Substitutions in a minibinder against a bacterial DUF448 domain-containing protein

Target sequence: MLATAAKPLKKRSTGPLRTCLACHAKKAKNDLCRFAVTREGVLVLDKAYRLDGRGAYACLDSACIQRLLRNTKKLHKAFRRQNLKVSEDLHAIFRSGE

Starting binder sequence: DKTILVMSKMAYKEGKKYEKKLKRKYPKQKEGKKLIKQVKELIKIAKRLIDIIENDPGYDPKKLDREFDDHLERMRKFMKGYRKLQ

Structure prediction before any mutation:
Amino acid sequence: MLATAAKPLKKRSTGPLRTCLACHAKKAKNDLCRFAVTREGVLVLDKAYRLDGRGAYACLDSACIQRLLRNTKKLHKAFRRQNLKVSEDLHAIFRSGE
Amino acid sequence: DKTILVMSKMAYKEGKKYEKKLKRKYPKQKEGKKLIKQVKELIKIAKRLIDIIENDPGYDPKKLDREFDDHLERMRKFMKGYRKLQ
């Protein structure tokens, strides 16, 4: 089943586009949720866009956020890190499963 | 506000799943009862945050941000306890 989410056109963008790591839609940063990695190697929600370095982005919906957080291989590749750990608060959101 | 809204909705939904599981698996254990109280509070806070964002556009955004950060910290504490009980 394919999502019907519209991809933003470059000429409509008011800023740089980022790609959702889960569904690959291209959106302005304000339409995406940003995750970043602390110096300790912990993936956290970067709500205020304050953390330096690379970000991983997901659409602002539960399916994309959960898919991103569960995909350890893509996260390791995106941040170029082995042994990346997801913050405990984020575990509460994607690990309940039941 | 969009980020807080989506995260709070997810926390509400998953919190209810955790509450149900804890009541089923650890209803009488001291640590289980403690975790049930914690997740009930997480659910209550999540519901409050959702209500504020959807129904009170004049709410102080700095206060909302602080309340969400507190919610995340409470979620971290809950998950640490939950993992130890498993």

All structures and binding effects described here were predicted by computation, and none was measured.

Trial 1. Consider T to W at position 3, which was predicted to bind far worse than the starting design, the first baseline. In helix 1, T3 had rested against target L45. Tryptophan also reached target K47, but binder I4, M7 and M10 each lost a contact, suggesting that its bulk disturbed the seating of the helix.

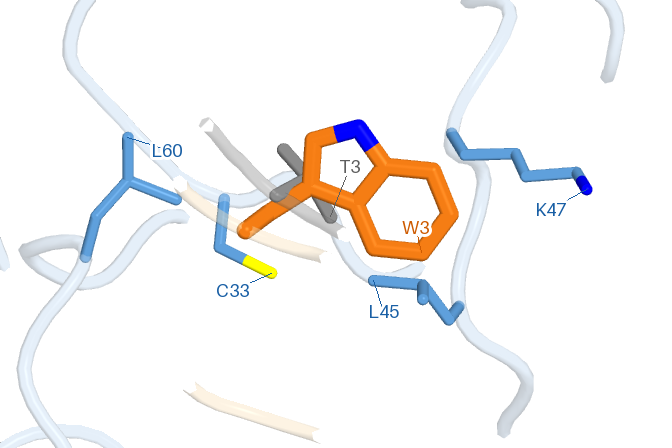
T to W at position 3 near target L45 and K47, with the old side chain gray, the new one orange and target residues blue. In every panel, a dashed line is a polar contact in that particular model; the text follows the consensus of the predictions, so the two can differ.

Trial 2. The modelled interface after K to R at position 2, D to E at position 65 and M to F at position 75 was far less stable. Binder K2 and D65 had formed salt bridges with target D31 and K47 respectively, while M75 in helix 3 had touched target D89 and A92. The variant could not be placed reliably, leaving the cause unresolved.

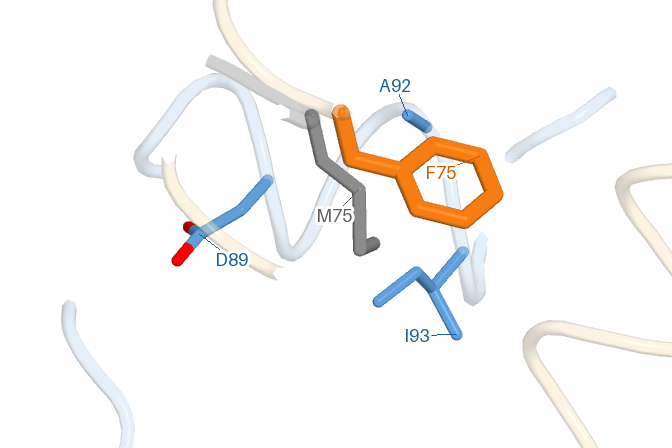
M to F at position 75, with target D89, A92 and I93.

Trial 3. In this binder, L to N at position 72 boosted predicted binding and entered the baseline. Both side chains lay against target D89 from helix 3, and a polar amide may suit that charged neighbor better than leucine does. Elsewhere, binder Y18 gained a hydrogen bond to the backbone of target A92, while binder D69 lost its salt bridge to target K47.

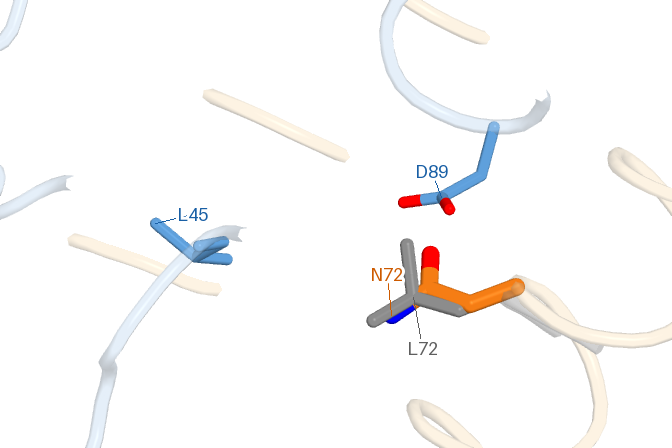
L to N at position 72, with target L45 and D89.

Trial 4. The variant with I to F at position 4, R to K at position 76 and K to H at position 80 was expected to associate less readily than the baseline. Binder positions 4 and 80 still touched target K47 and E88 respectively. Lysine at 76 lacked arginine's salt bridge to target D89, a plausible cost that this trial did not isolate.

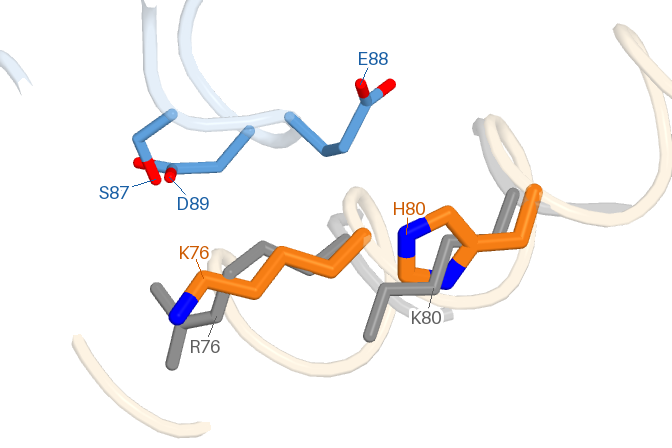
R to K at position 76 and K to H at position 80, with target E88 and D89.

Trial 5. Consider K to R at position 2, which left predicted binding about the same. At the start of helix 1, arginine preserved the salt bridge to target D31 and the contact with target L60. An added hydrogen bond to the backbone of target N30 brought no evident benefit, and lysine stayed.

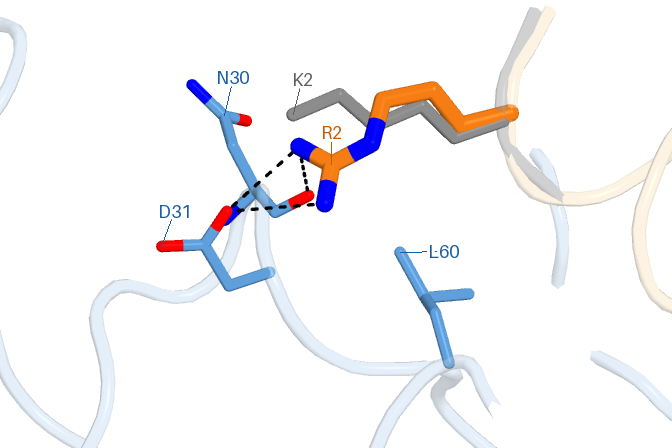
K to R at position 2, with target N30, D31 and L60.

Trial 6. The interface after M to L at position 10, M to E at position 79 and R to V at position 83 was computed to be far less stable, with no dependable bound arrangement. Binder M10 had lain along target S62, I65, Q66 and I93, while binder M79 and R83 had both met target E88. Adding a negative charge and removing a positive one near that glutamate may have contributed.

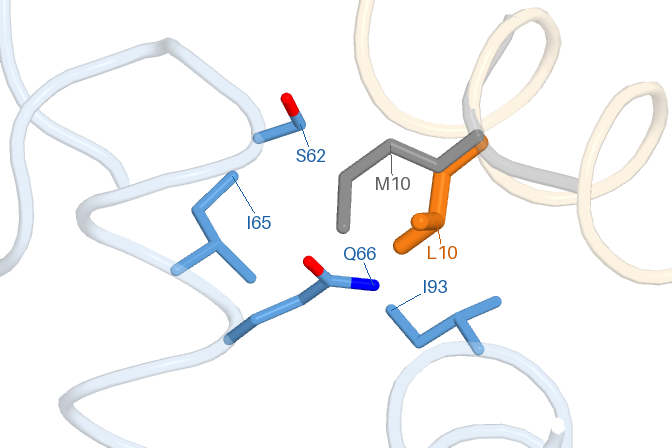
M to L at position 10, overlaid on the earlier design's pose, with target S62, I65, Q66 and I93.

Trial 7. In this binder, M to F at position 7 strengthened predicted binding and was carried forward. From helix 1, methionine had reached target L45 and I93. Phenylalanine kept both and added target C33, F35 and I65, so its broad ring probably filled this hydrophobic pocket between strands and helices more completely.

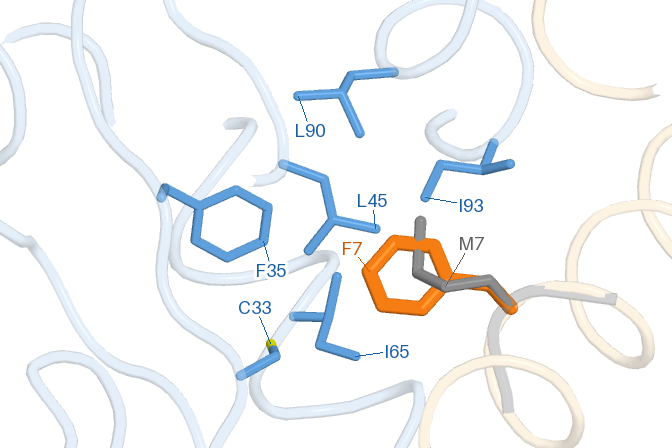
M to F at position 7, with target C33, F35, L45, I65 and I93.

Trial 8. The variant with K to R at position 2, F to Q at position 7 and R to H at position 83 was predicted to associate far less readily, and its placement was uncertain. Arginine at 2 had been neutral alone. The likelier causes were a polar glutamine facing the hydrophobic pocket and removal of the arginine that had paired with target E88.

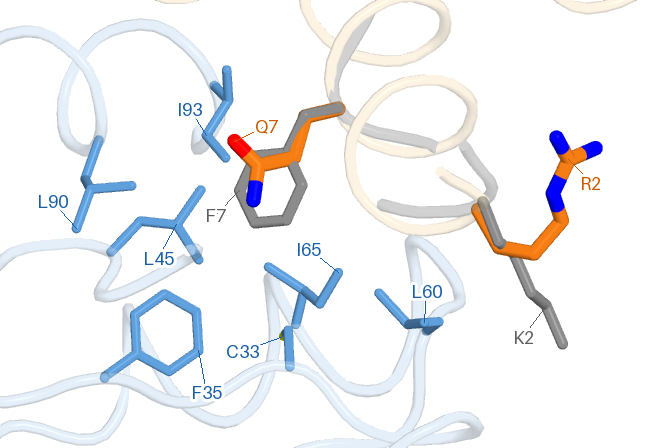
F to Q at position 7 and K to R at position 2, overlaid on the earlier design's pose, with target F35, L45 and L60.

Trial 9. Consider A to Y at position 11, Y to F at position 18 and R to E at position 83, which together improved predicted binding and joined the baseline. In helix 1, A11 had made no steady contact, whereas Y11 touched target I93 and hydrogen-bonded to both the side chain and backbone of target D89. Binder F18 gave up a hydrogen bond to the backbone of target A92 but extended its packing to R95 and S96. Position 83 switched its salt bridge from target E88 to R95. No single substitution could be credited.

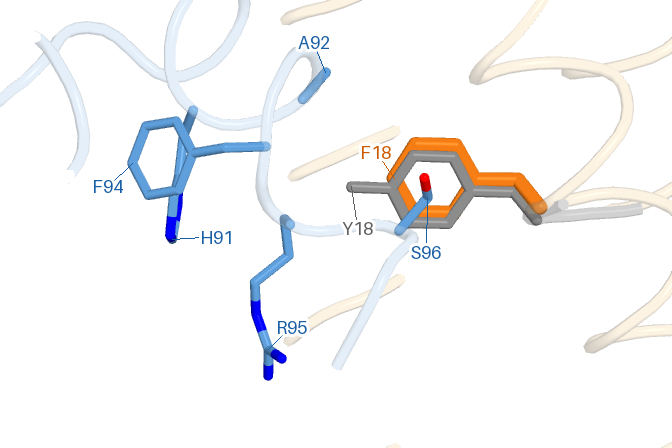
Y to F at position 18, with target A92, R95 and S96.

Trial 10. The modelled interface after F to V at position 7 was far less stable. Valine only grazed target L45 and I93 and no longer reached C33, F35 or I65. Hydrophobic character alone was apparently insufficient when the side chain was too short to fill the pocket.

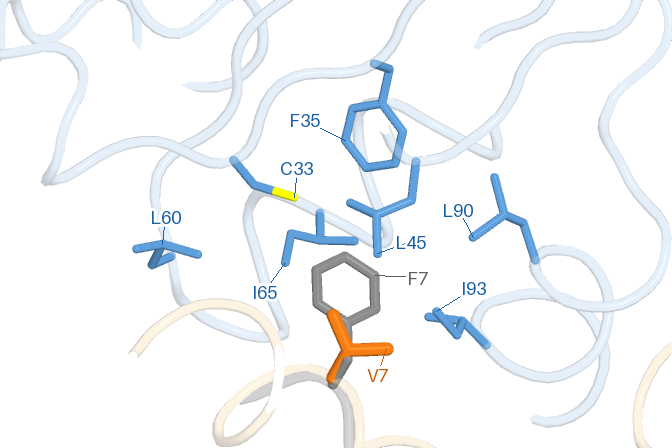
F to V at position 7, with target C33, F35, L45, I65 and I93.

Trial 11. In this binder, R to M at position 76 sharply reduced predicted binding. From helix 3, methionine touched target D89 and L90 but could not replace the salt bridge to D89. Binder Y11 also lost its bond to that residue's backbone, and binder F7 and M10 lost contact with target I93. The arginine may therefore have helped position both helices.

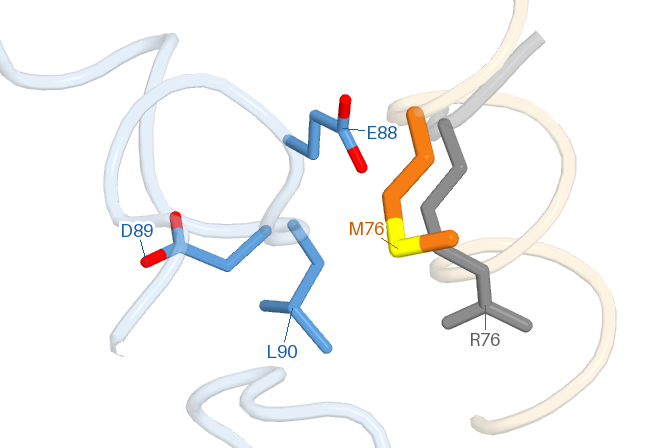
R to M at position 76, with target E88, D89 and L90.

Trial 12. The variant with E to I at position 14, M to Y at position 75 and R to W at position 76 was expected to associate far less readily. Isoleucine kept glutamate's packing but not its hydrogen bonds to target Q66 and S96. Target D89 lost its contacts with binder positions 75 and 76 and its side-chain bond to binder Y11. The missing polar interactions plausibly mattered.

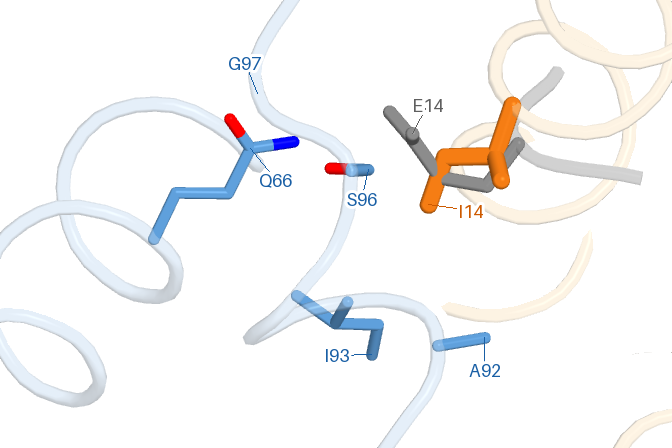
E to I at position 14, with target Q66, I93 and S96.

Trial 13. Consider M to Y at position 10, E to R at position 14 and F to W at position 18, which greatly worsened predicted binding. Along helix 1, Y10 gained hydrogen bonds to target Q66 and the I93 backbone, R14 traded glutamate's contacts for a bond to the target R95 backbone, and W18 retained only target A92. Binder Y11 lost its hold on target D89, suggesting that the larger side chains displaced more valuable interactions than they added.

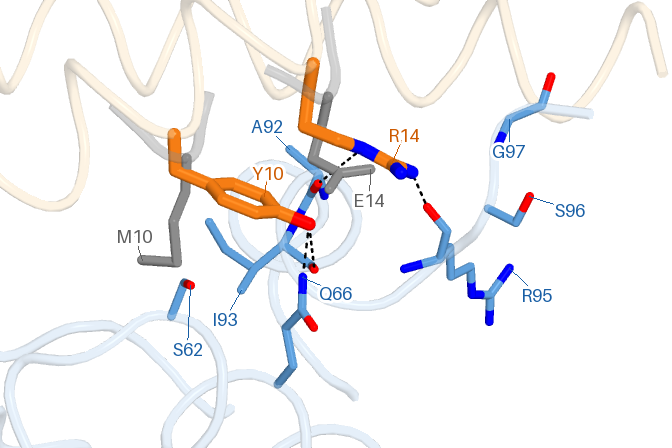
M to Y at position 10 and E to R at position 14, with target Q66, I93 and R95.

Trial 14. The interface after Y to I at position 11 was computed to be far less stable. Isoleucine rested against target A92 and I93 but made neither hydrogen bond to D89. This single substitution pointed to the value of tyrosine here, probably for both its reach and its hydroxyl.

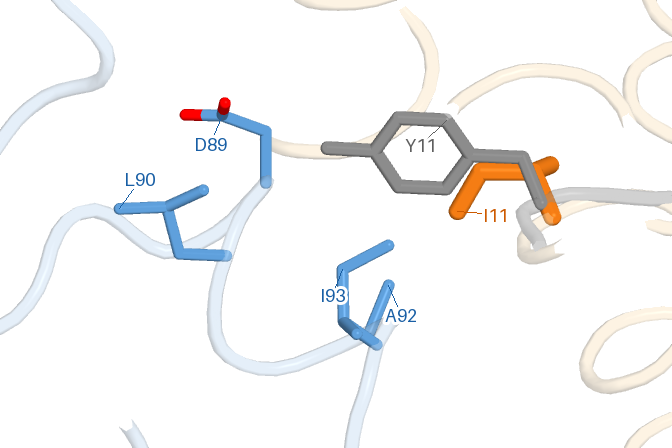
Y to I at position 11, with target D89, A92 and I93.

Trial 15. In this binder, Y to F at position 11, K to L at position 17 and F to L at position 18 reduced predicted binding. Lacking the hydroxyl, binder F11 touched target A92 and made no bonds to D89. Both leucines met target S96, but binder position 18 lost target A92 and R95, so the missing hydroxyl was only one possible cause.

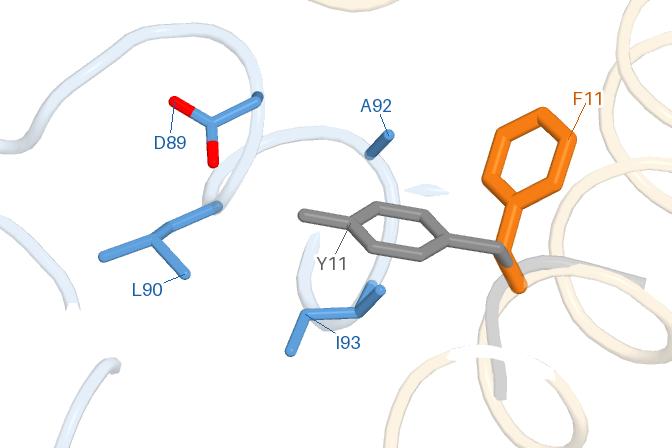
Y to F at position 11, with target D89, A92 and I93.

Trial 16. The variant with Y to W at position 11, K to T at position 17 and M to Y at position 79 was predicted to associate far less readily. Binder T17 touched target S96, and binder Y79 kept methionine's partners. Tryptophan still lay against target D89 but formed neither hydrogen bond, the clearest loss, although the other substitutions may have contributed.

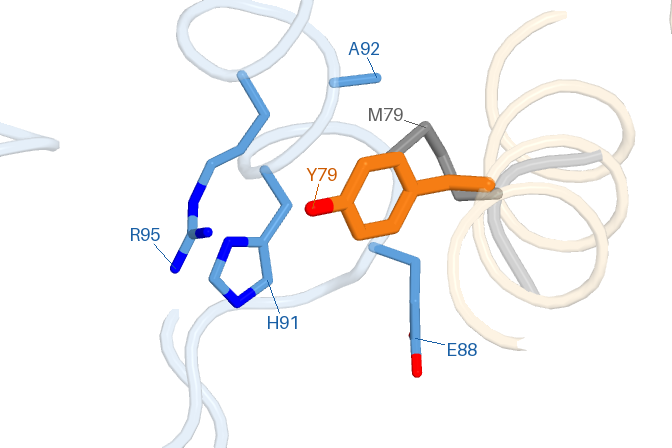
M to Y at position 79, with target E88, H91, A92 and R95.

Trial 17. Consider F to Q at position 68, Y to L at position 82 and E to R at position 83, all in helix 3, which greatly weakened predicted binding. Binder F68 had covered target L45 and K47, whereas glutamine merely brushed K47, which also lost its salt bridges to binder D65 and D69. Position 82 made no steady contact in either form, and position 83 returned from target R95 to E88. Loosening around target K47 was a plausible explanation.

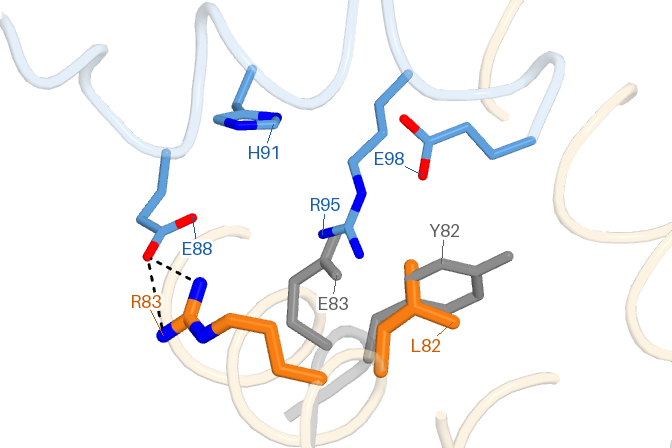
E to R at position 83 and Y to L at position 82, with target E88 and R95.

The best design was the baseline set in trial 9, predicted to bind far better than the start and modelled with a confident interface. Its new residues were F7, Y11, F18, N72 and E83.

Final binder sequence: DKTILVFSKMYYKEGKKFEKKLKRKYPKQKEGKKLIKQVKELIKIAKRLIDIIENDPGYDPKKLDREFDDHNERMRKFMKGYEKLQ

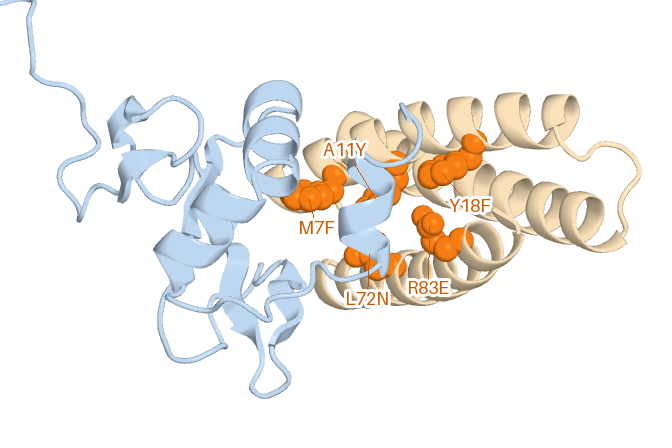
The final complex, with the target pale blue, the binder pale orange and side chains that differ from the start as orange spheres.

Against this target, the predictions favored a hydrophobic anchor backed by well-placed polar groups. Single substitutions supported phenylalanine at binder position 7 to fill the pocket around target F35, L45 and I93. They also supported three binder residues around target D89: a hydrogen-bonding tyrosine at 11, a polar asparagine at 72 and a salt-bridging arginine at 76. Combined substitutions gave less certain support to nonpolar packing by binder M10, F18, F68, M75 and M79, and to glutamates at 14, facing target Q66 and S96, and at 83, facing target R95. The predictions disfavored tryptophan at 3, a short side chain at 7, and added bulk that came at the expense of the bonds to target D89.